Fitting an antibody to a helical surface of an Alcanivoracaceae toxin

A surface that mixes oily and charged side chains poses two problems at once. A binder has to cover the nonpolar groups closely, and it has to find partners for the charges it buries or else leave them in water. The site considered here, on a toxin from Alcanivoracaceae, was of this kind: mostly helical, with a short stretch of strand, and with leucines and a tryptophan set among acidic and basic residues.

The target sequence, possibly one domain of the toxin, was: MPTSLILSPAAHEDLVAIRQYGTLSWGKTRSDRYLDDLKEALWSLLENPGTGRARPELPGEIRSRSVCSHVIFYRMQTSQLEIIRILHARQDVNRHL

The starting binder, an antibody Fv, was: VH: QVQLQESGPGLVKPSETLSLTCTVSGFSVNSANNHWVRQAPGKGLEWLGVILTNGRPHYNTPFTSRLTISVDTSKNQFSLKLSSVTAADTAVYYCARTVRANEFHWGQGTLVTVSS VL: EIVLTQSPDFQSVTPKEKVTITCRASQSVLLFLHWYQQKPDQSPKLLIKHDSSLMSGIPSRFSGSGSGTDFTLTINSLEAEDAATYYCQQDLTFPLTFGQGTKLEIK

The predicted pose of the binder on its target:
Amino acid sequence: MPTSLILSPAAHEDLVAIRQYGTLSWGKTRSDRYLDDLKEALWSLLENPGTGRARPELPGEIRSRSVCSHVIFYRMQTSQLEIIRILHARQDVNRHL
Amino acid sequence: QVQLQESGPGLVKPSETLSLTCTVSGFSVNSANNHWVRQAPGKGLEWLGVILTNGRPHYNTPFTSRLTISVDTSKNQFSLKLSSVTAADTAVYYCARTVRANEFHWGQGTLVTVSS
Amino acid sequence: EIVLTQSPDFQSVTPKEKVTITCRASQSVLLFLHWYQQKPDQSPKLLIKHDSSLMSGIPSRFSGSGSGTDFTLTINSLEAEDAATYYCQQDLTFPLTFGQGTKLEIK
């Protein structure tokens, strides 16, 4: 089991952007709830990193996990879970990875 | 409308087990993550652990061998048992709940003194 | 474990002045950093969620800023009722952790 969670700078910026979009689109309360759902998914991945879908078509050993309207892209490093991106489900993965 | 009320003995002898119960009113105990937090006199807040809605507990590292958090759905309660207590375990103990990852809703706290 | 270090530990402040409290995380907590106020003999009260989101009913003189590892709570014009201890708290990963606290007193 990985014991740490590492977010790339891009994944951090993805979360900031998600919060900004959600606040403008749905207001603070719904945006905060959505962010909490994403955090719960990160907790779940740290507990069970093998539950994501393998993505062999992407460079590296990337796995993905869908949460609501977004997809978390991640990979297991030595004893740590690296979160690479958190992209909207309709984004072109190849343009953003 | 969620109300949390801690109950249990205020005095516990060294080496014994500290037992506290939190009674949840207004919602099912299973509808939230149920936490225990303590605060030694004059000191800061210390998170002890949680039992999640799926029944899985997570304990703070220093307490993994001594702490048990459990739920009693028939009484709508969750509880703390901390074994082998010393004077260092003297603190105000708070129960708290989070619905998903929302903010803590706190009980009023109860002082537990560990003394001979 | 993510350690949160607050500064200062204690500050004696004149009413109407601006107060700045900092919180540094030992590793990035992203936006999952929250600020609590605790008055004597009371339970903690959430002021700010997700680094900068002011909770309903909290006066606008409170604000939060920062992200990642460095966060700031600001009280723009201190009032007597703001005398309390302030804690930062992270909930990105277990164990959940609090900063050591910053006690504000009125001169």

All structures and outcomes described here were computed, and none was measured by experiment. Binder residues are marked HC (heavy chain) or LC (light chain), and unmarked residues belong to the toxin. Numbering runs sequentially along each chain and follows no antibody convention.

The first variant carried LC F32R, replacing a CDR-L1 phenylalanine that rested against the toxin's Lys39. Introduced into the binder, it gave a predicted affinity that was severely compromised. The complex could not be modelled with confidence, so no new contacts could be assigned, although a positive charge beside Lys39 may have been repelled. The starting design remained the running best.

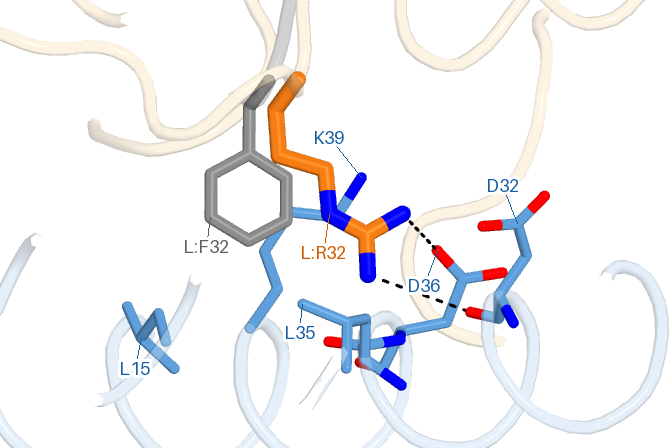
LC F32R with the old side chain in gray, the new one in orange, and toxin Leu15, Asp32, Leu35, Asp36 and Lys39 in blue. In every panel, a dashed line is a polar contact in that particular model; the text follows the consensus of the predictions, so the two can differ.

HC F104V changed a CDR-H3 phenylalanine that had no persistent contact with the toxin. Once it was in the sequence, predicted affinity was higher, and the variant became the running best. The valine made no lasting contact either, and LC Asp91 lost a backbone hydrogen bond to Trp43. These contacts did not explain the gain, which may have come indirectly from the way the loop was seated.

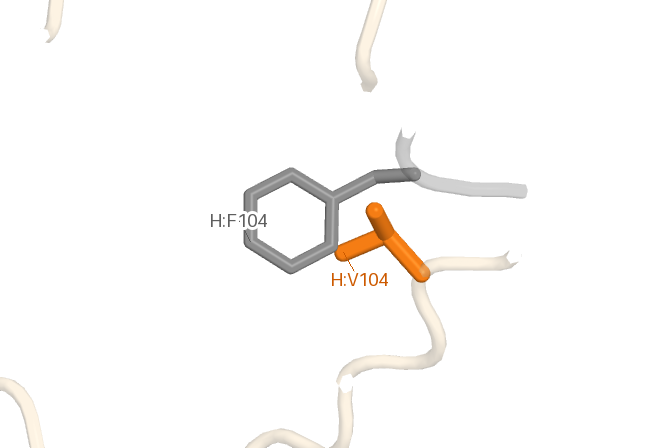
HC F104V, with no toxin residue near enough to be drawn.

LC S53I replaced a CDR-L2 serine that grazed Lys28 and Asp32. The computed outcome for engagement of the target was essentially no change, and the serine stayed. Isoleucine lay against Asp32, but a hydrocarbon presumably had little to offer a carboxylate.

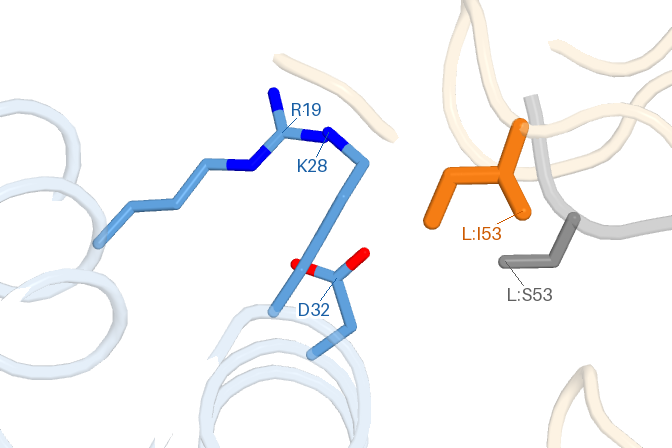
LC S53I near toxin Arg19, Lys28 and Asp32.

HC N30S altered a CDR-H1 asparagine with no regular partner on the toxin. In the binder it gave improved predicted affinity, and it was carried forward with HC F104V. The serine also lacked a partner. Elsewhere, HC His58 settled against Glu47, LC His50 met Asp32 and LC Ser53 hydrogen-bonded to Lys28, while LC Leu92 left Leu7. Changes across both chains suggested a small shift in how the antibody sat on the site.

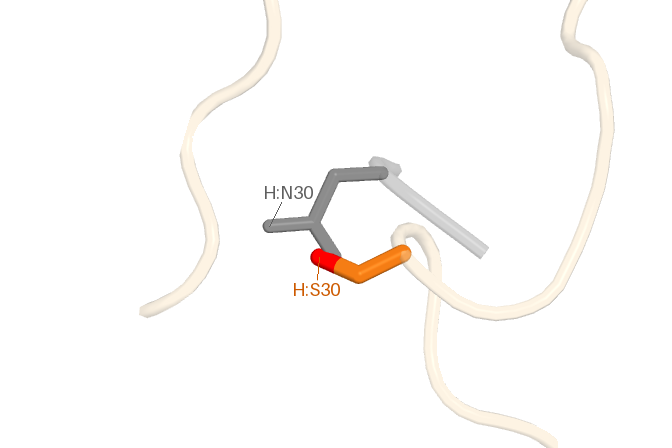
HC N30S, with no toxin residue within drawing range.

LC F94L exchanged a CDR-L3 phenylalanine that lay against Trp43. With leucine in the sequence, modelled affinity was far lower, and the replacement was dropped. Leucine still touched Trp43, but a salt bridge between LC Asp51 and Lys28 disappeared. The cost may therefore have reflected the fit of this particular complex more than a need for an aromatic ring.

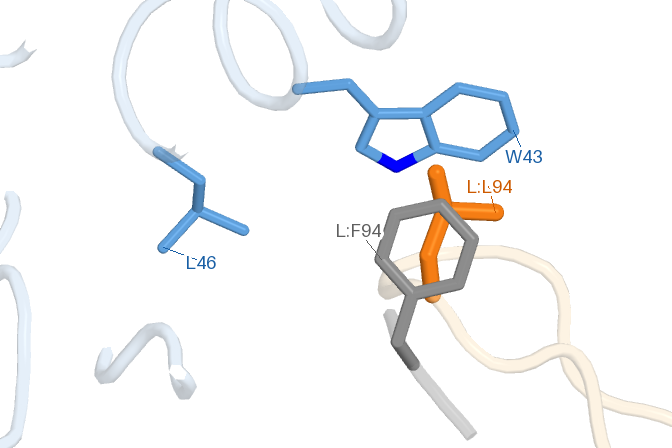
LC F94L beside toxin Trp43 and Leu46.

LC L30S replaced a CDR-L1 leucine in contact with His12 and Leu15. The predicted outcome for engagement was a large improvement, making this variant the running best. Serine lay against His12 and hydrogen-bonded to it. Its neighbour LC Leu31 traded Asp32 for Leu15 and Val16, and HC Asn54 gained a hydrogen bond to Glu47. Meanwhile, LC Ser28 lost its bond to His12, and LC Phe32 parted from Asp36. The smaller side chain probably made room for LC Leu31 to reach nonpolar partners that suited it better than an aspartate.

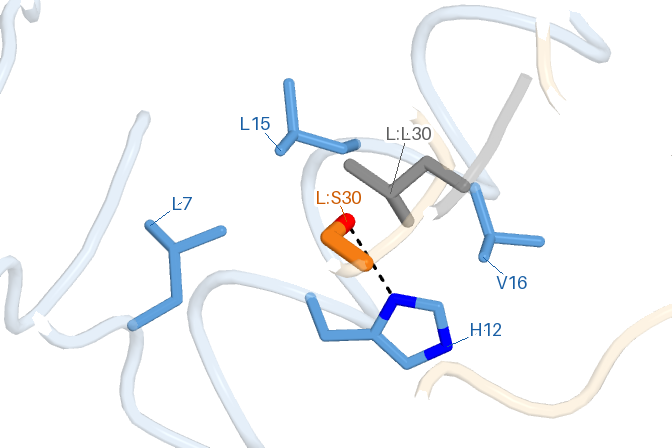
LC L30S among toxin Leu7, His12, Leu15 and Val16.

LC F94L was then made in this new background, where the phenylalanine still met Trp43. It gave a predicted affinity that was conserved, and it was not kept. Leucine maintained the contact, and LC Leu96 also closed against Trp43, while LC Asp91 approached the like-charged Asp36 and LC Phe32 lost Leu15. Support from LC Leu96 may have cushioned the change. The same replacement could thus be costly in one background and neutral in another.

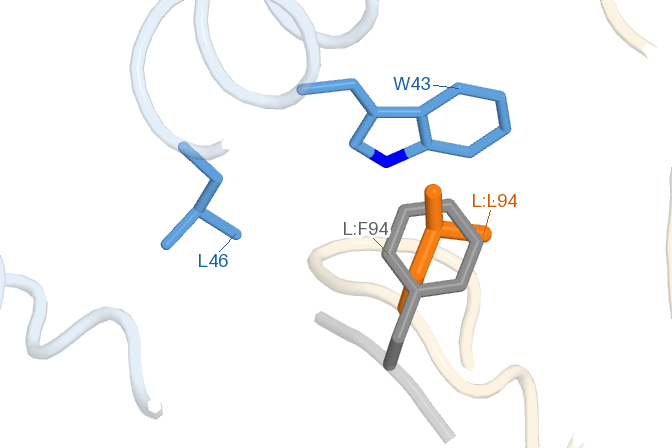
LC F94L with toxin Trp43 and Leu46.

LC L96Q put an amide in place of a CDR-L3 leucine that only brushed Trp43. Once it was present, expected affinity was about the same, and the running best stood. Glutamine brushed Trp43 just as lightly, and LC Phe32 lost Leu15. So marginal a contact apparently placed little demand on polarity.

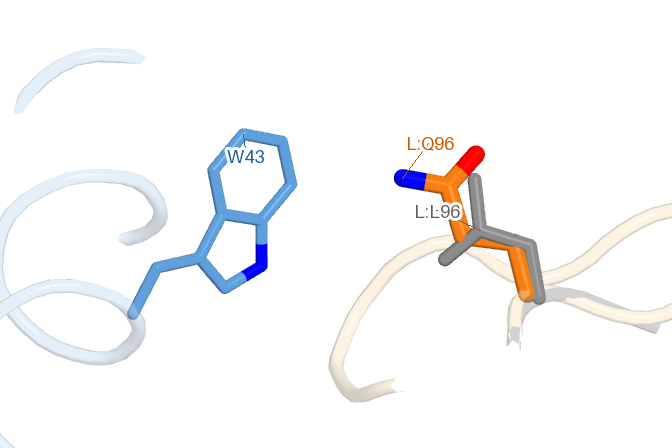
LC L96Q near toxin Trp43.

LC K49R changed a framework lysine that formed a salt bridge with Asp36. The modelled result for engagement was no real change, so lysine was retained. Arginine lay against Asp32 and paired with it instead, while LC Phe32 lost Leu35. One acidic partner seemed about as good as the other.

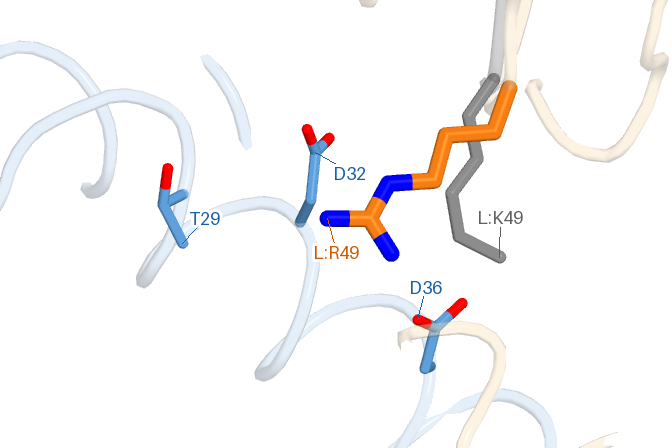
LC K49R with toxin Thr29, Asp32 and Asp36.

HC N102S shortened a CDR-H3 asparagine that hydrogen-bonded to the backbone of Thr29 and touched Asp32. Placed in the binder, it left predicted affinity conserved and was set aside. Serine bonded to Asp36 through both backbone and side chain, and LC Phe32 lost Leu35. The new polar contacts plausibly balanced those given up.

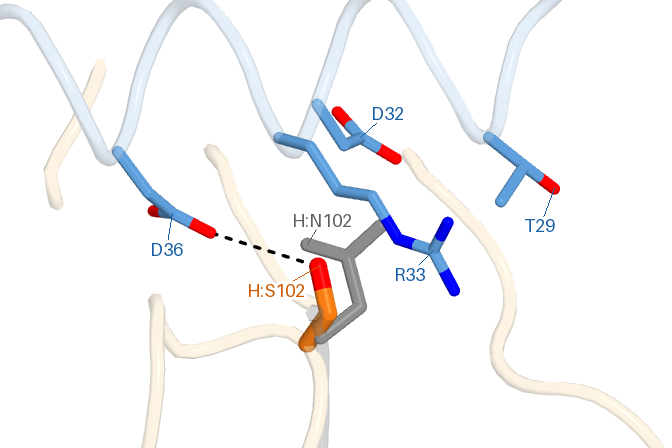
HC N102S beside toxin Thr29, Asp32, Arg33 and Asp36.

LC F94W enlarged the ring that rested on Trp43. With tryptophan in the sequence, computed affinity was essentially unchanged, and phenylalanine stayed. The larger ring met the same residue, while LC Phe32 lost Leu15. The added aromatic surface found no further partner, which may be why it brought no gain.

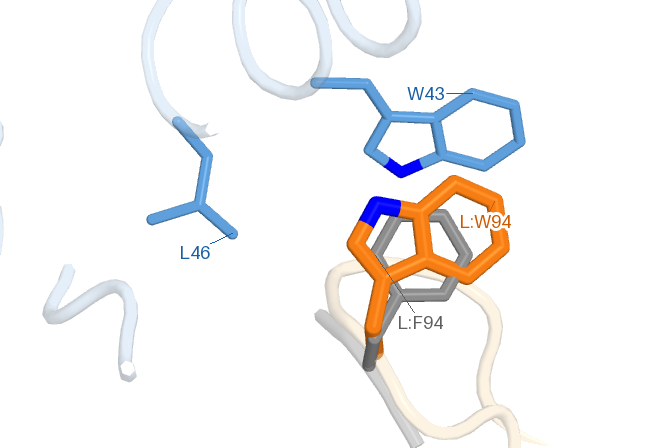
LC F94W next to toxin Trp43 and Leu46.

HC R100E reversed the charge of a CDR-H3 arginine that paired with Asp37 and lay against Glu40. The predicted outcome for engagement was no appreciable change, and the variant was not adopted. Glutamate held no lasting contact, HC Asn102 gained one with Arg33, and LC Asp91 drew near the like-charged Asp36. The original salt bridge apparently contributed little on balance, as is common where water competes for the charges.

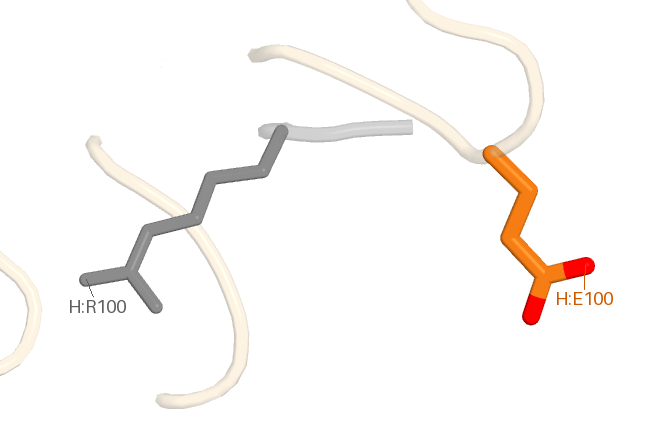
HC R100E, with the old binder laid onto the new pose and no toxin residue close enough to be drawn.

HC R56K replaced a CDR-H2 arginine lying against Glu47. Introduced into the binder, it gave much the same modelled affinity and was not carried forward. Lysine kept the contact, although LC Leu92 lost Leu5. Either long, positive side chain seemed to suit this acidic neighbour.

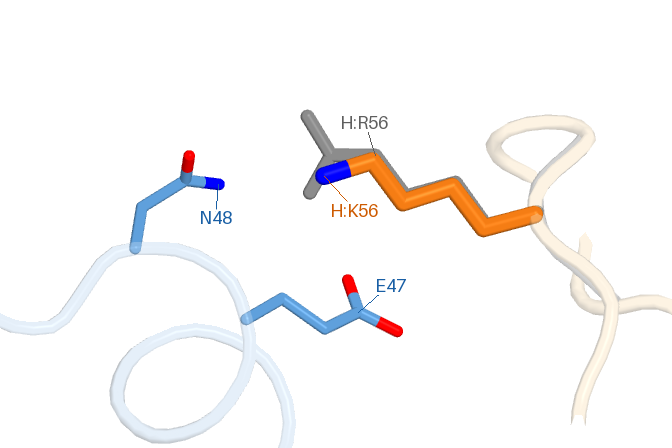
HC R56K near toxin Glu47 and Asn48.

LC F32N removed a ring that now touched Leu15, Leu35 and Lys39. Once asparagine was in place, predicted affinity was about unchanged, and the running best was retained. Asparagine only skimmed Lys39, and the contacts did not explain why the lost packing cost so little. The earlier loss with arginine may have owed more to its charge or length than to removal of the ring, though the backgrounds differed.

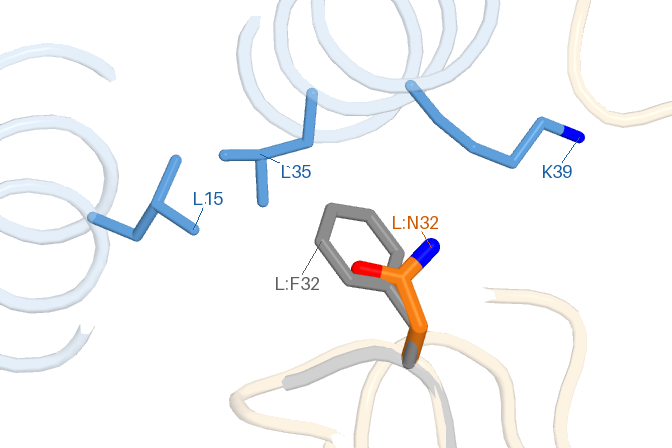
LC F32N with toxin Leu15, Leu35 and Lys39.

LC D51W replaced a CDR-L2 aspartate that formed a salt bridge with Arg19. The computed effect on engagement was negligible, and aspartate stayed. Tryptophan lay against His12 instead, so new ring contact may have offset the lost ion pair.

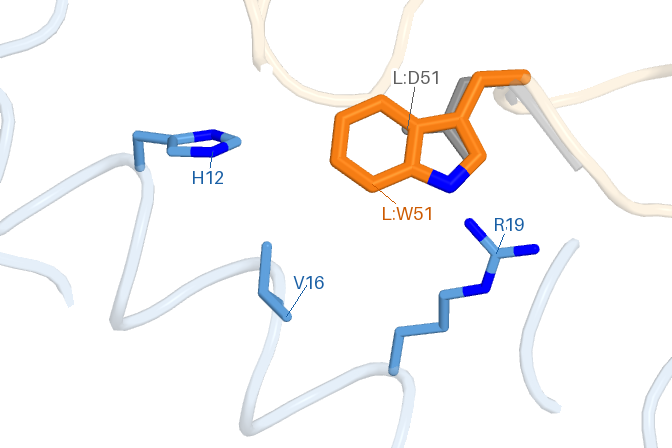
LC D51W among toxin His12, Val16 and Arg19.

HC N102H put a ring in place of the asparagine that met Asp32 and the Thr29 backbone. In the binder it conserved predicted affinity, and it was not kept. Histidine made only glancing contact with Asp36, and LC Phe32 lost Leu35. Together with the serine variant, this suggested that no particular hydrogen bond was needed here.

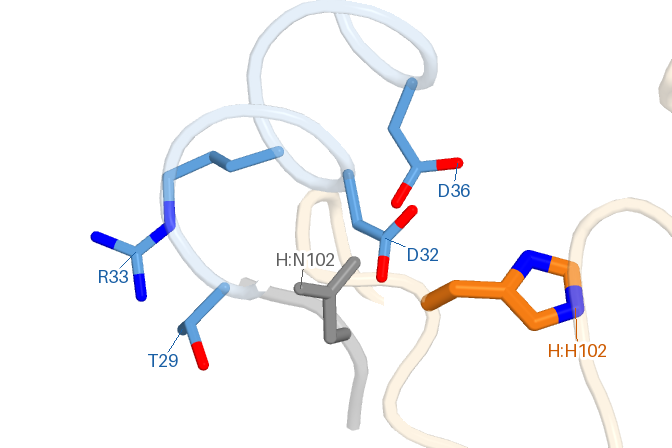
HC N102H near toxin Thr29, Asp32, Arg33 and Asp36.

LC S53W replaced a serine that by now touched Lys28 and hydrogen-bonded to Asp32. With it in the sequence, expected affinity was much as before, and serine was retained. Tryptophan spread across Lys28, Thr29 and Asp32, and HC Asn102 gained a hydrogen bond to Asp32. However, LC Leu54 lost its backbone bond to Lys28, and LC Phe32 lost Leu35. As with isoleucine, covering this polar patch seemed to earn little.

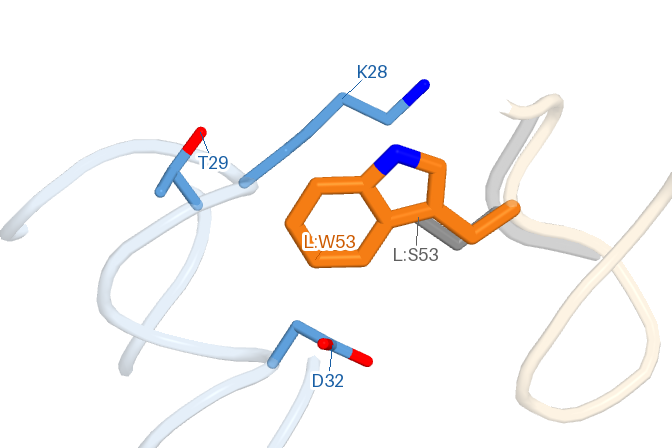
LC S53W beside toxin Lys28, Thr29 and Asp32.

LC S30G removed the serine side chain that touched and hydrogen-bonded to His12. The predicted outcome for engagement was no clear change, so serine stayed. Glycine scarcely reached Leu7 and His12, while HC Arg100 gained contact with Arg33 and LC Ser53 bonded to Lys28. Since the hydroxyl was dispensable, the benefit of LC L30S probably came mainly from removing the leucine's bulk.

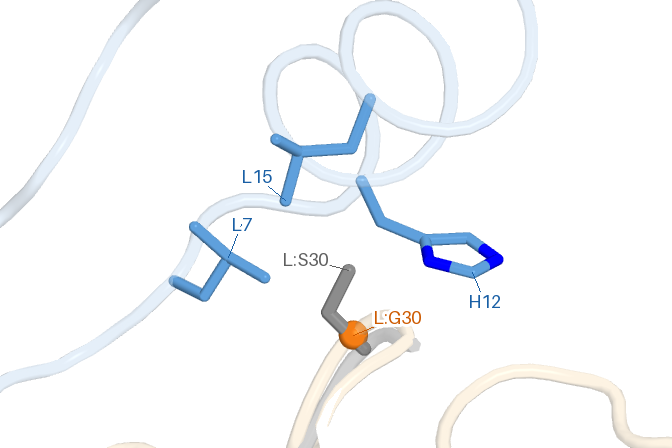
LC S30G with toxin Leu7, His12 and Leu15.

The best design overall carried HC N30S + HC F104V + LC L30S. Its interface was modelled with confidence, and it was predicted to bind far better than the start. Its sequence was: VH: QVQLQESGPGLVKPSETLSLTCTVSGFSVSSANNHWVRQAPGKGLEWLGVILTNGRPHYNTPFTSRLTISVDTSKNQFSLKLSSVTAADTAVYYCARTVRANEVHWGQGTLVTVSS VL: EIVLTQSPDFQSVTPKEKVTITCRASQSVSLFLHWYQQKPDQSPKLLIKHDSSLMSGIPSRFSGSGSGTDFTLTINSLEAEDAATYYCQQDLTFPLTFGQGTKLEIK

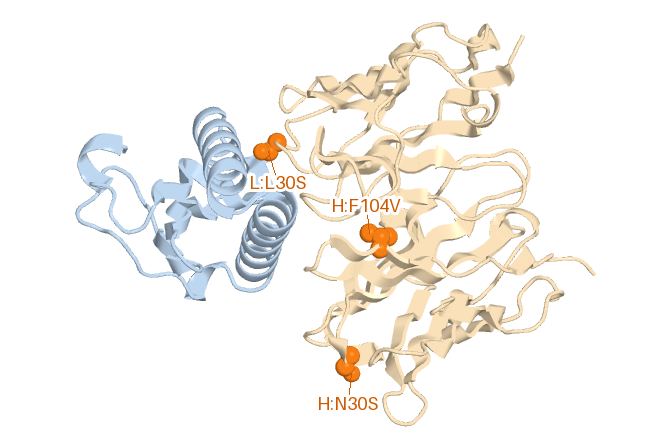
The whole final complex, with the toxin in pale blue, the binder in pale orange and the side chains that differ from the start as orange spheres.

The predictions favored a binder that matched each part of this mixed surface in kind, mainly through its light chain. Nonpolar side chains at LC Leu31 and LC Phe32 covered the patch of Leu15, Val16 and Leu35. LC Leu92 lay on Leu5 and Leu7, and LC Phe94 and HC Leu52 met Trp43. Around them, LC Lys49, LC Asp51 and LC Asp91 offered opposite charges to Asp36, Arg19 and Lys39, respectively. LC His50 hydrogen-bonded to Asp32 and Asp36, and HC Asn54 and HC His58 did so to Glu47. Several of these positions were never varied, so their roles rested on the modelled structure alone.

The clearest predicted preference was for a small residue, serine or glycine, at LC position 30 opposite His12. The smaller HC Ser30 and HC Val104 were also favored, despite lacking steady contact with the toxin. The predictions argued against leucine at LC position 30 and, in the one background tried, against arginine at LC position 32 beside Lys39. An aromatic residue was the safer choice at LC position 94, where tolerance of leucine depended on the rest of the sequence. Extra bulk over the polar patches and exchanges of one positive side chain for another brought no predicted gain.